The target is a tetratricopeptide repeat-containing protein from Microbacteriaceae.

Target sequence: MLLRLLGRLDEAYEVANEAVRQARFTGDREQLLGARIRRAQVLQYQGKTDEAVVELTGCVDEARGREWTGLEAFAVQSRGKVHFDAGDYENALADMTAAVFLREKLGASPAEIQAALTAVAVVQSALEAQRASAWAPGSGSGSESRSEPNDEGGGDHA

Starting minibinder: MKEKIDKIMKKIFKIGQKILSEGDGDDDLLPEFYENLIELLKKGNPEIRKIIAKFFFFFMDIQEEKRAKK

This is the structural model for those sequences.
């Protein structure tokens, strides 16, 4: 039963891996780097977050060294998502923030900039929640607020 | 509180579905989509925030895939 699920993820990896091999055969280094980033997304879905981070770090370094700023932004943002999946919100925030800068440098569309800023906000929210939990030792937090008494629920008469 | 959050969730799903089905390009719906998503991050409990974050990142993956195919 579970073998079928695992076999489908392995098949997805083989498809992505074939795209990398084909891009390598053509000699188009930009296309190859894009294919490697997409293959790392499959590693992320497989739960292989450490491997995905290693692959994407190599992609970031190569894109930066070749001044392919668009692919650098793609790889950095993808790595930030992997860090988020792993619960490493500080590294995720660093990557999502870097992606904003790179997309601004590219003159990306307002929609792309807004998406990148939203990713920062999403990670910041998770990091703040994580820090709040770490600072509330024990169970002190349960509802600082309290059961709201509300009784006005508003005239339930309608 | 649950009912209010449920309305926002339905709105996000509806807007997100419309954006994904359009494919190309009128970004007028994106600000509303992001505003509602941010509101849930502020008002939702930790479980809701986690769900919204994962939905947003899935949405980003789909948008990136569409750009790559152009």
């Amino acid at each position: 039963m579970l073998l079928r699920l695992l076999g489908r993820l392995d098949e997805a990896y083989e498809v992505a891996n074939e795209a990398v091999r084909q891009a390598r055969f053509t000699g188009d280094r930009e296309q190859l780097l894009g294919a490697r980033i997409r293959r790392a997304q499959v590693l992320q879905y497989q739960g292989k977050t450490d491997e995905a981070v290693v692959e994407l770090t190599g992609c970031v370094d190569e894109a930066r060294g070749r001044e392919w700023t668009g692919l650098e932004a793609f790889a950095v943002q993808s790595r930030g998502k992997v860090h988020f999946d792993a619960g490493d919100y500080e590294n995720a925030l660093a990557d999502m923030t870097a992606a904003v800068f790179l997309r601004e440098k590219l003159g990306a569309s307002p929609a792309e900039i807004q998406a990148a800023l939203t990713a920062v906000a999403v990670v910041q929210s998770a990091l703040e929640a994580q820090r709040a939990s770490a600072w509330a030792p024990g169970s002190g937090s349960g509802s600082e607020s309290r059961s709201e008494p509300n009784d006005e629920g508003g005239g339930d008469h309608a | 509180m649950k009912e209010k959050i449920d309305k926002i969730m339905k709105k996000i799903f509806k807007i997100g579905q419309k954006i994904l089905s359009e494919g190309d390009g009128d970004d007028d719906l994106l600000p509303e989509f992001y505003e509602n998503l941010i509101e849930l991050l502020k008002k939702g409990n930790p479980e809701i925030r986690k769900i919204i974050a994962k939905f947003f990142f899935f949405f980003m993956d789909i948008q990136e895939e569409k750009r790559a195919k152009k």

All structures and binding effects here are computed estimates that only experiments could confirm.

## Mutant 1: Asp61Ile

Under Asp61Ile, the binder's predicted affinity hardly moves. Asp61, in binder helix 3, hydrogen-bonds to target Tyr45 and forms a salt bridge with target Lys81. Isoleucine can do neither, and the pose shifts, loosening the binder's Met60 and Arg67. The contacts don't explain why this costs so little. The starting sequence remains the working design.

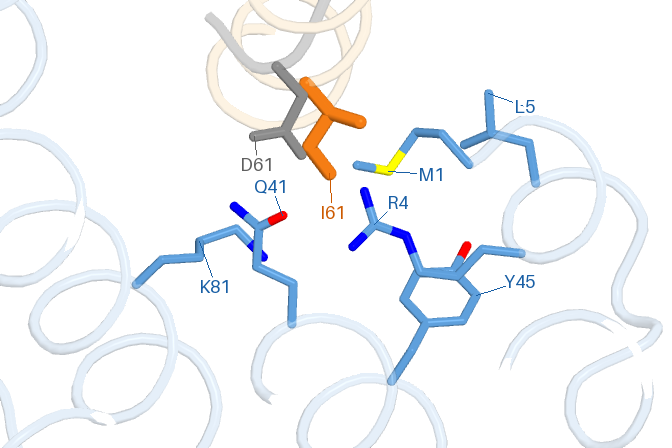
Asp61Ile near target Gln41, Tyr45 and Lys81, with the old side chain gray, the new one orange and target residues blue. In every panel, a dashed line is a polar contact in that particular model; the text follows the consensus of the predictions, so the two can differ.

## Mutant 2: Glu64Phe

If Glu64Phe were made, binding would be expected to suffer. Glu64, a turn further along helix 3, pairs with target Arg103. With phenylalanine there, the binder can't be placed reliably, perhaps because a bulky, greasy ring fits this polar spot poorly. Glu64 stays.

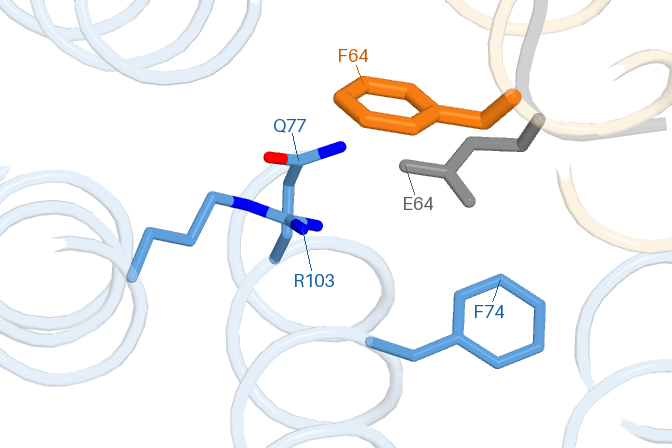
Glu64Phe beside target Phe74, Gln77 and Arg103.

## Mutant 3: Ala68Met

When Ala68Met is introduced, predicted binding is essentially unchanged. Ala68, at the end of helix 3, only grazes target Arg38. The longer methionine rests against it, but a contact this peripheral seems to add little, and it isn't kept.

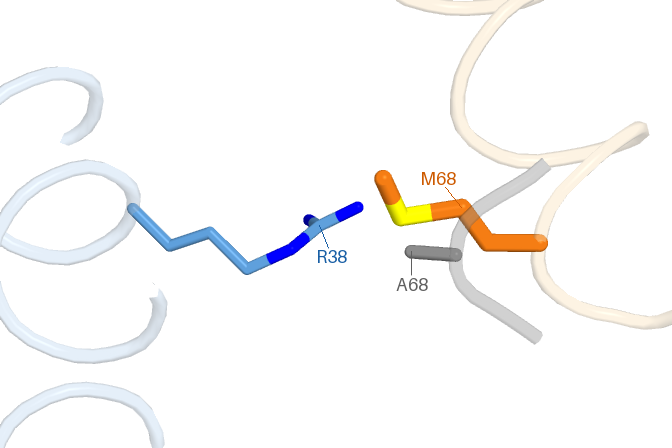
Ala68Met next to target Arg38.

## Mutant 4: Phe56Gln

Given Phe56Gln, the binder is predicted to bind worse. Phe56, in the middle of helix 3, covers target Thr118, Ala119 and Val122, while the glutamine mutant has no dependable modelled pose. This largely nonpolar patch probably needs a hydrophobic partner, so Phe56 stays.

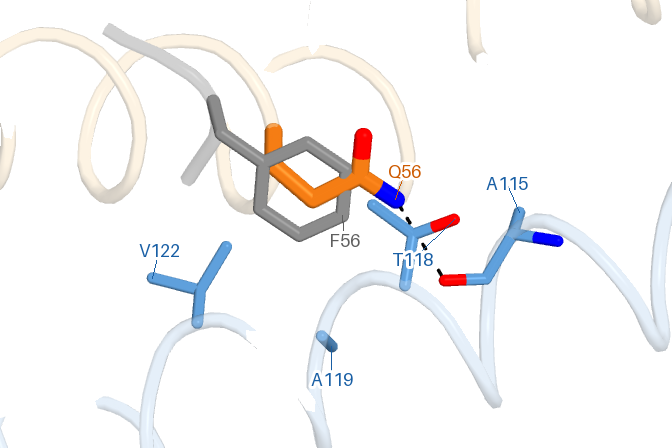
Phe56Gln with target Ala115, Thr118, Ala119 and Val122.

## Mutant 5: Ala68Gln

With Ala68Gln, binding is expected to stay level with the working design. Glutamine turns alanine's faint contact with target Arg38 into a hydrogen bond, though water may serve both partners about as well. Neither packing nor hydrogen bonding has paid off here, and alanine remains.

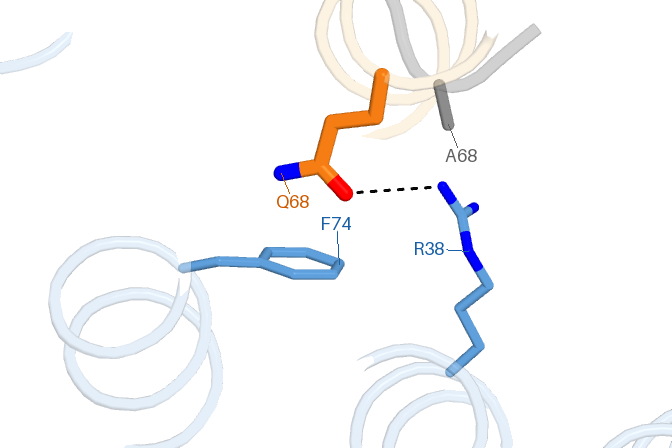
Ala68Gln near target Arg38 and Phe74.

## Mutant 6: Glu64Gln

Under Glu64Gln, computed affinity holds about steady. Glutamine gives up the salt bridge to target Arg103 and leans on target Phe74. The pose shifts, and binder Arg67 loses its salt bridge with target Glu112. The charge at 64 thus looks dispensable, which points to bulk or hydrophobicity as phenylalanine's problem. The working design keeps glutamate.

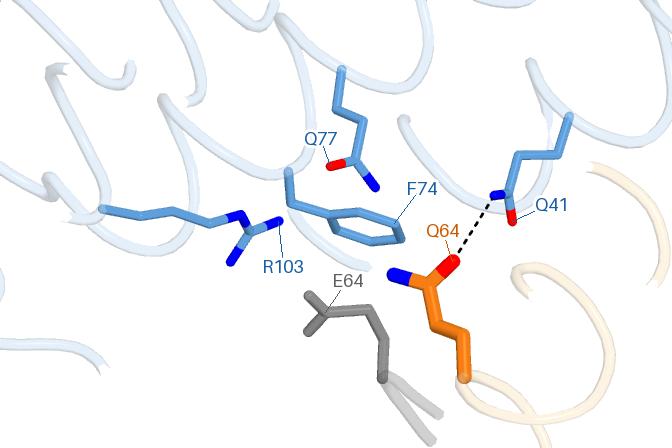
Glu64Gln among target Gln41, Phe74, Gln77 and Arg103.

## Mutant 7: Glu35Lys

Making Glu35Lys is predicted to improve binding. Neither side chain at this helix 2 position keeps any contact with the target. Elsewhere, binder Leu41 and Arg49 gain backbone-mediated hydrogen bonds with target Ser125, and binder Pro46 meets target Ala129, while binder Tyr34 leaves target Ala115. The charge reversal may act indirectly, by altering how the binder sits. This mutant becomes the working design.

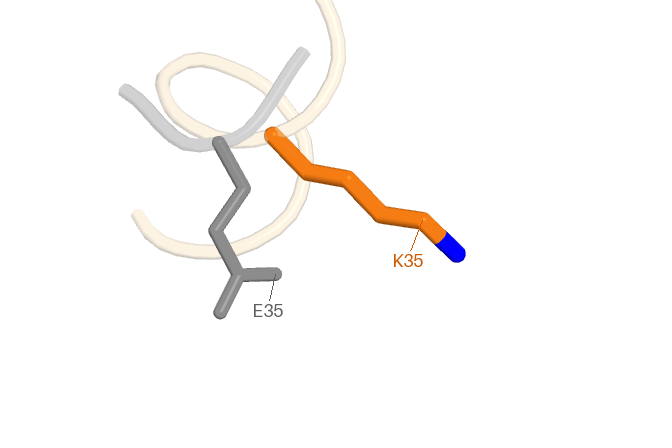
Glu35Lys, with no target residue close enough to draw.

## Mutant 8: Pro46Tyr

When Pro46Tyr enters the working design, predicted binding improves. Proline, at the start of helix 3, touches only target Ala129. Tyrosine keeps that contact and reaches target Tyr89, lying against it and hydrogen-bonding to it. A broad ring with a polar tip seems well suited to this site, and the change is carried forward.

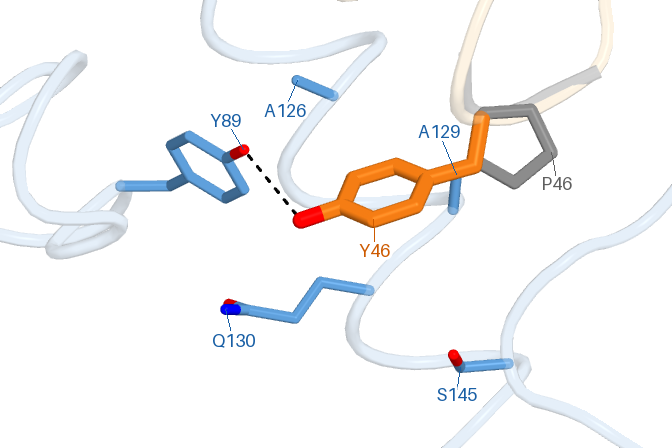
Pro46Tyr near target Tyr89, Ala126, Ala129 and Gln130, with the old binder laid onto the new pose.

## Mutant 9: Lys54Val

If the binder is given Lys54Val, it is predicted to bind less well. Lys54, in helix 3, forms a salt bridge with target Asp85. Short, uncharged valine makes no lasting contact, and a new one between binder Phe56 and target Val122 apparently can't compensate. Lysine is retained.

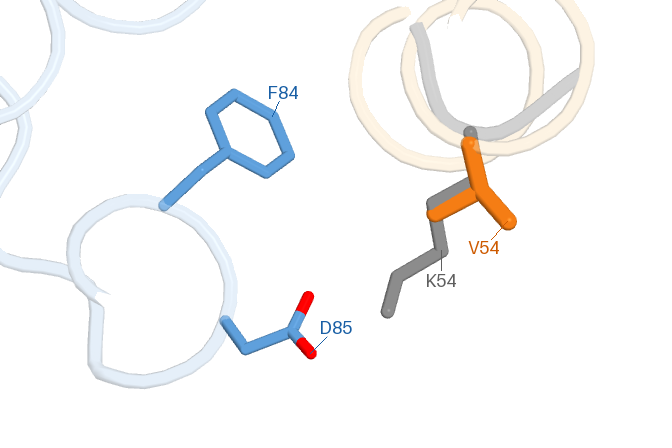
Lys54Val beside target Phe84 and Asp85.

## Mutant 10: Tyr34Thr

With Tyr34Thr, binding is expected to fall sharply. Tyr34, in helix 2, lies across target Gln114 and Thr118, whereas threonine only hydrogen-bonds to Thr118. Binder Leu30 picks up target Ala111, but binder Leu41 loses its packing against target Ala121 and its hydrogen bond to Ser125. The large ring may be what seats helix 2, and it stays.

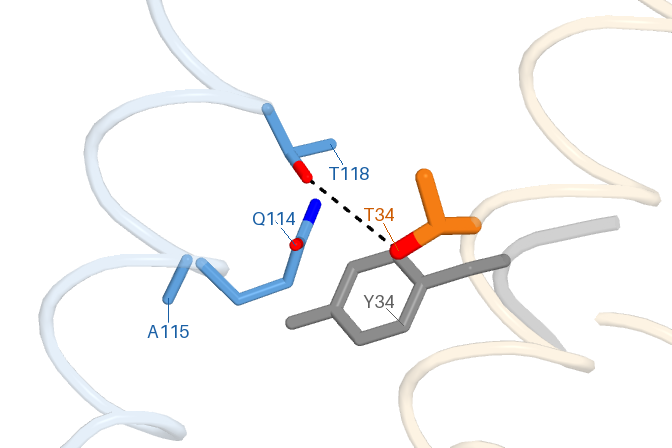
Tyr34Thr facing target Gln114, Ala115 and Thr118.

## Mutant 11: Met1Ser

Under Met1Ser, predicted affinity moves upward. Neither methionine nor serine, in the loop at the binder's N-terminus, has a persistent contact with the target, so the contacts leave this gain unexplained. Ser1 joins Lys35 and Tyr46 in the working design.

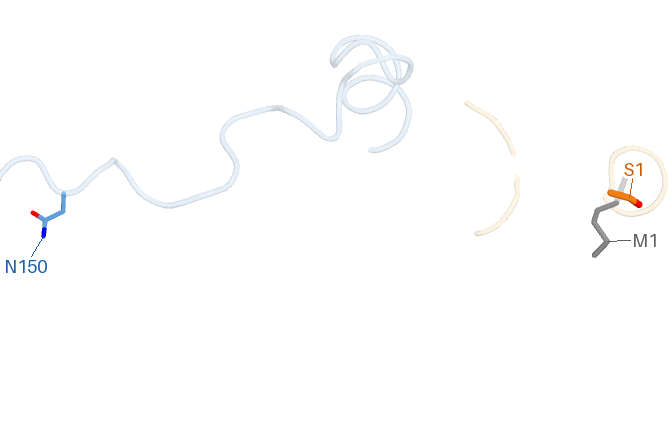
Met1Ser near target Asn150.

## Mutant 12: Arg49Trp

Were Arg49Trp made, predicted binding would be severely compromised. Arg49, early in helix 3, hydrogen-bonds to target Ser125, including its backbone, and lies along Ser125 and Ala129. Tryptophan keeps the packing but not the hydrogen bonds. Binder Leu41, Tyr46 and Ala53 also lose contacts, although Tyr34 regains target Ala115. Arginine's flexible reach and hydrogen-bond donors appear to matter more than bulk, so it is kept.

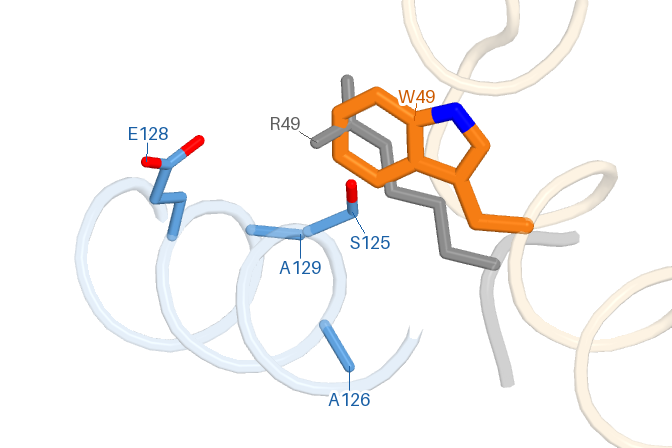
Arg49Trp against target Ser125, Ala126, Glu128 and Ala129.

## Mutant 13: Met60Leu

When Met60Leu is introduced, modelled binding weakens. Met60, in helix 3, nestles against target Gln77, Ala115 and Ala119. Leucine only brushes the first two and misses the third, even as binder Phe58 and Ile62 find target Leu5. Both side chains are hydrophobic, so methionine's longer, unbranched shape is the likely difference. It stays.

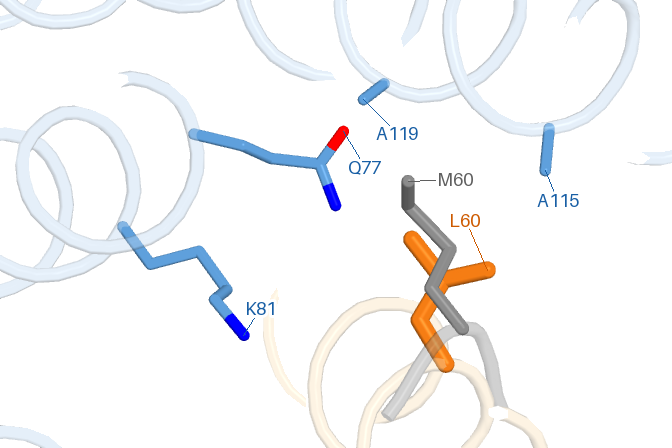
Met60Leu among target Gln77, Lys81, Ala115 and Ala119.

## Mutant 14: Tyr46Gln

Given Tyr46Gln, the binder is predicted to bind far worse. Tyrosine engages target Tyr89, Ala129 and Gln130, but glutamine, like the original proline, holds only Ala129. Binder Leu41, Arg49 and Ala53 lose some packing too. Polarity alone doesn't seem to replace the ring, and Tyr46 remains.

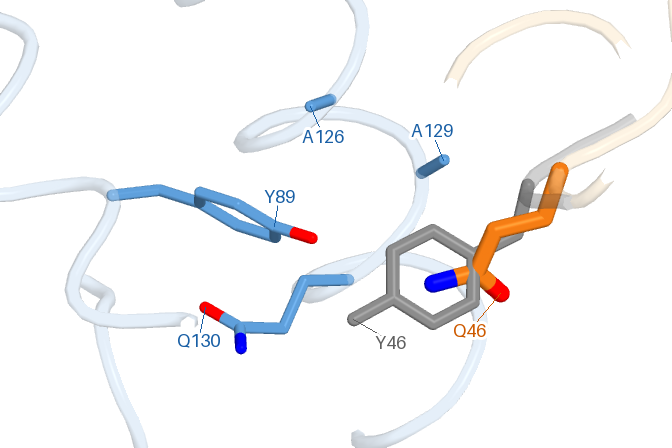
Tyr46Gln near target Tyr89, Ala126, Ala129 and Gln130.

## Mutant 15: Pro31Ala

With Pro31Ala, binding is expected to match the working design. Neither residue at this helix 2 position engages the target, and proline's rigidity seems to matter little here. The change isn't adopted.

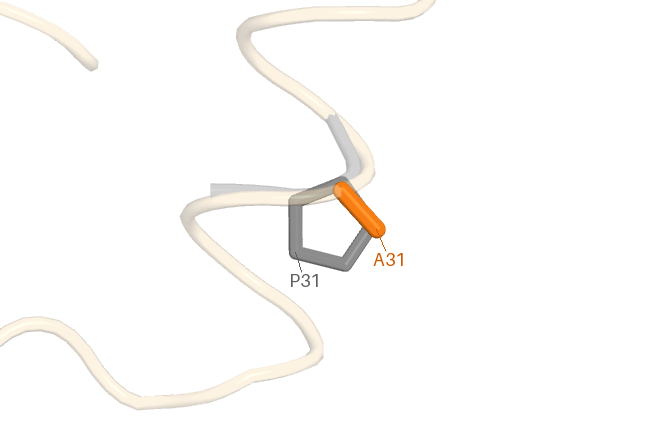
Pro31Ala, with no target residue within drawing range.

## Mutant 16: Lys70Gln

Under Lys70Gln, predicted affinity stays about where it was. Neither lysine nor glutamine at the binder's C-terminal tip holds on to the target, which may be why the lost charge goes unnoticed. Lys70 stays.

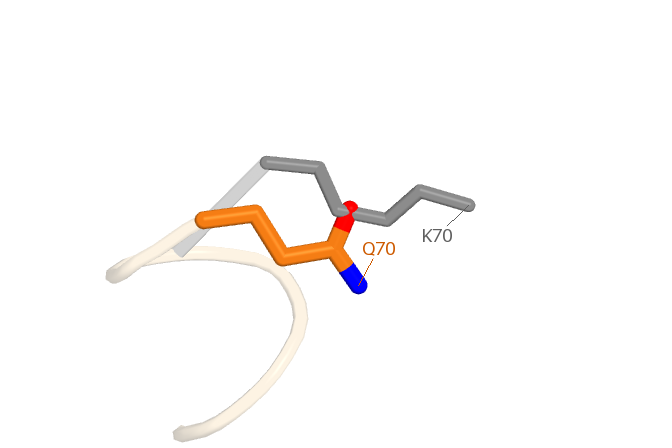
Lys70Gln, with no target residue near enough to show.

## What this target wants

The best design carries Met1Ser/Glu35Lys/Pro46Tyr. It has a confidently modelled interface and is predicted to bind far better than the start.

Final sequence: SKEKIDKIMKKIFKIGQKILSEGDGDDDLLPEFYKNLIELLKKGNYEIRKIIAKFFFFFMDIQEEKRAKK

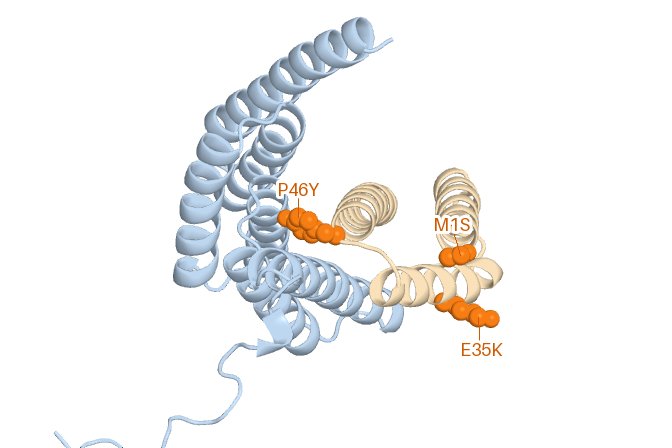
The whole final complex, with the target pale blue, the binder pale orange and the changed side chains as orange spheres.

The predictions favor a hydrophobic center on binder helix 3, with Phe56 over target Thr118 and Ala119 and a long, flexible Met60 beside it. Binder Phe57, against target Phe84, Met96 and Val122, and binder Leu41, against target Ala121, Val122 and Ser125, extend this surface, though neither was varied.

Around that center, they favor tyrosine rings at binder positions 34 and 46, facing target Thr118 and Tyr89 respectively, and an arginine at 49 to hydrogen-bond with target Ser125. Lysine beats valine at 54, although in the final model it rests on target Phe84 without its salt bridge to Asp85. Lys35 and Ser1 help without steady target contacts of their own. Binder positions 31, 61, 68 and 70 tolerate the changes tried, and 64 accepts glutamate or glutamine.

The changes to avoid, by these predictions, are swapping the rings at 34, 46 or 56 for smaller polar side chains, putting a branched leucine at 60, and placing bulky aromatics at 49 or 64.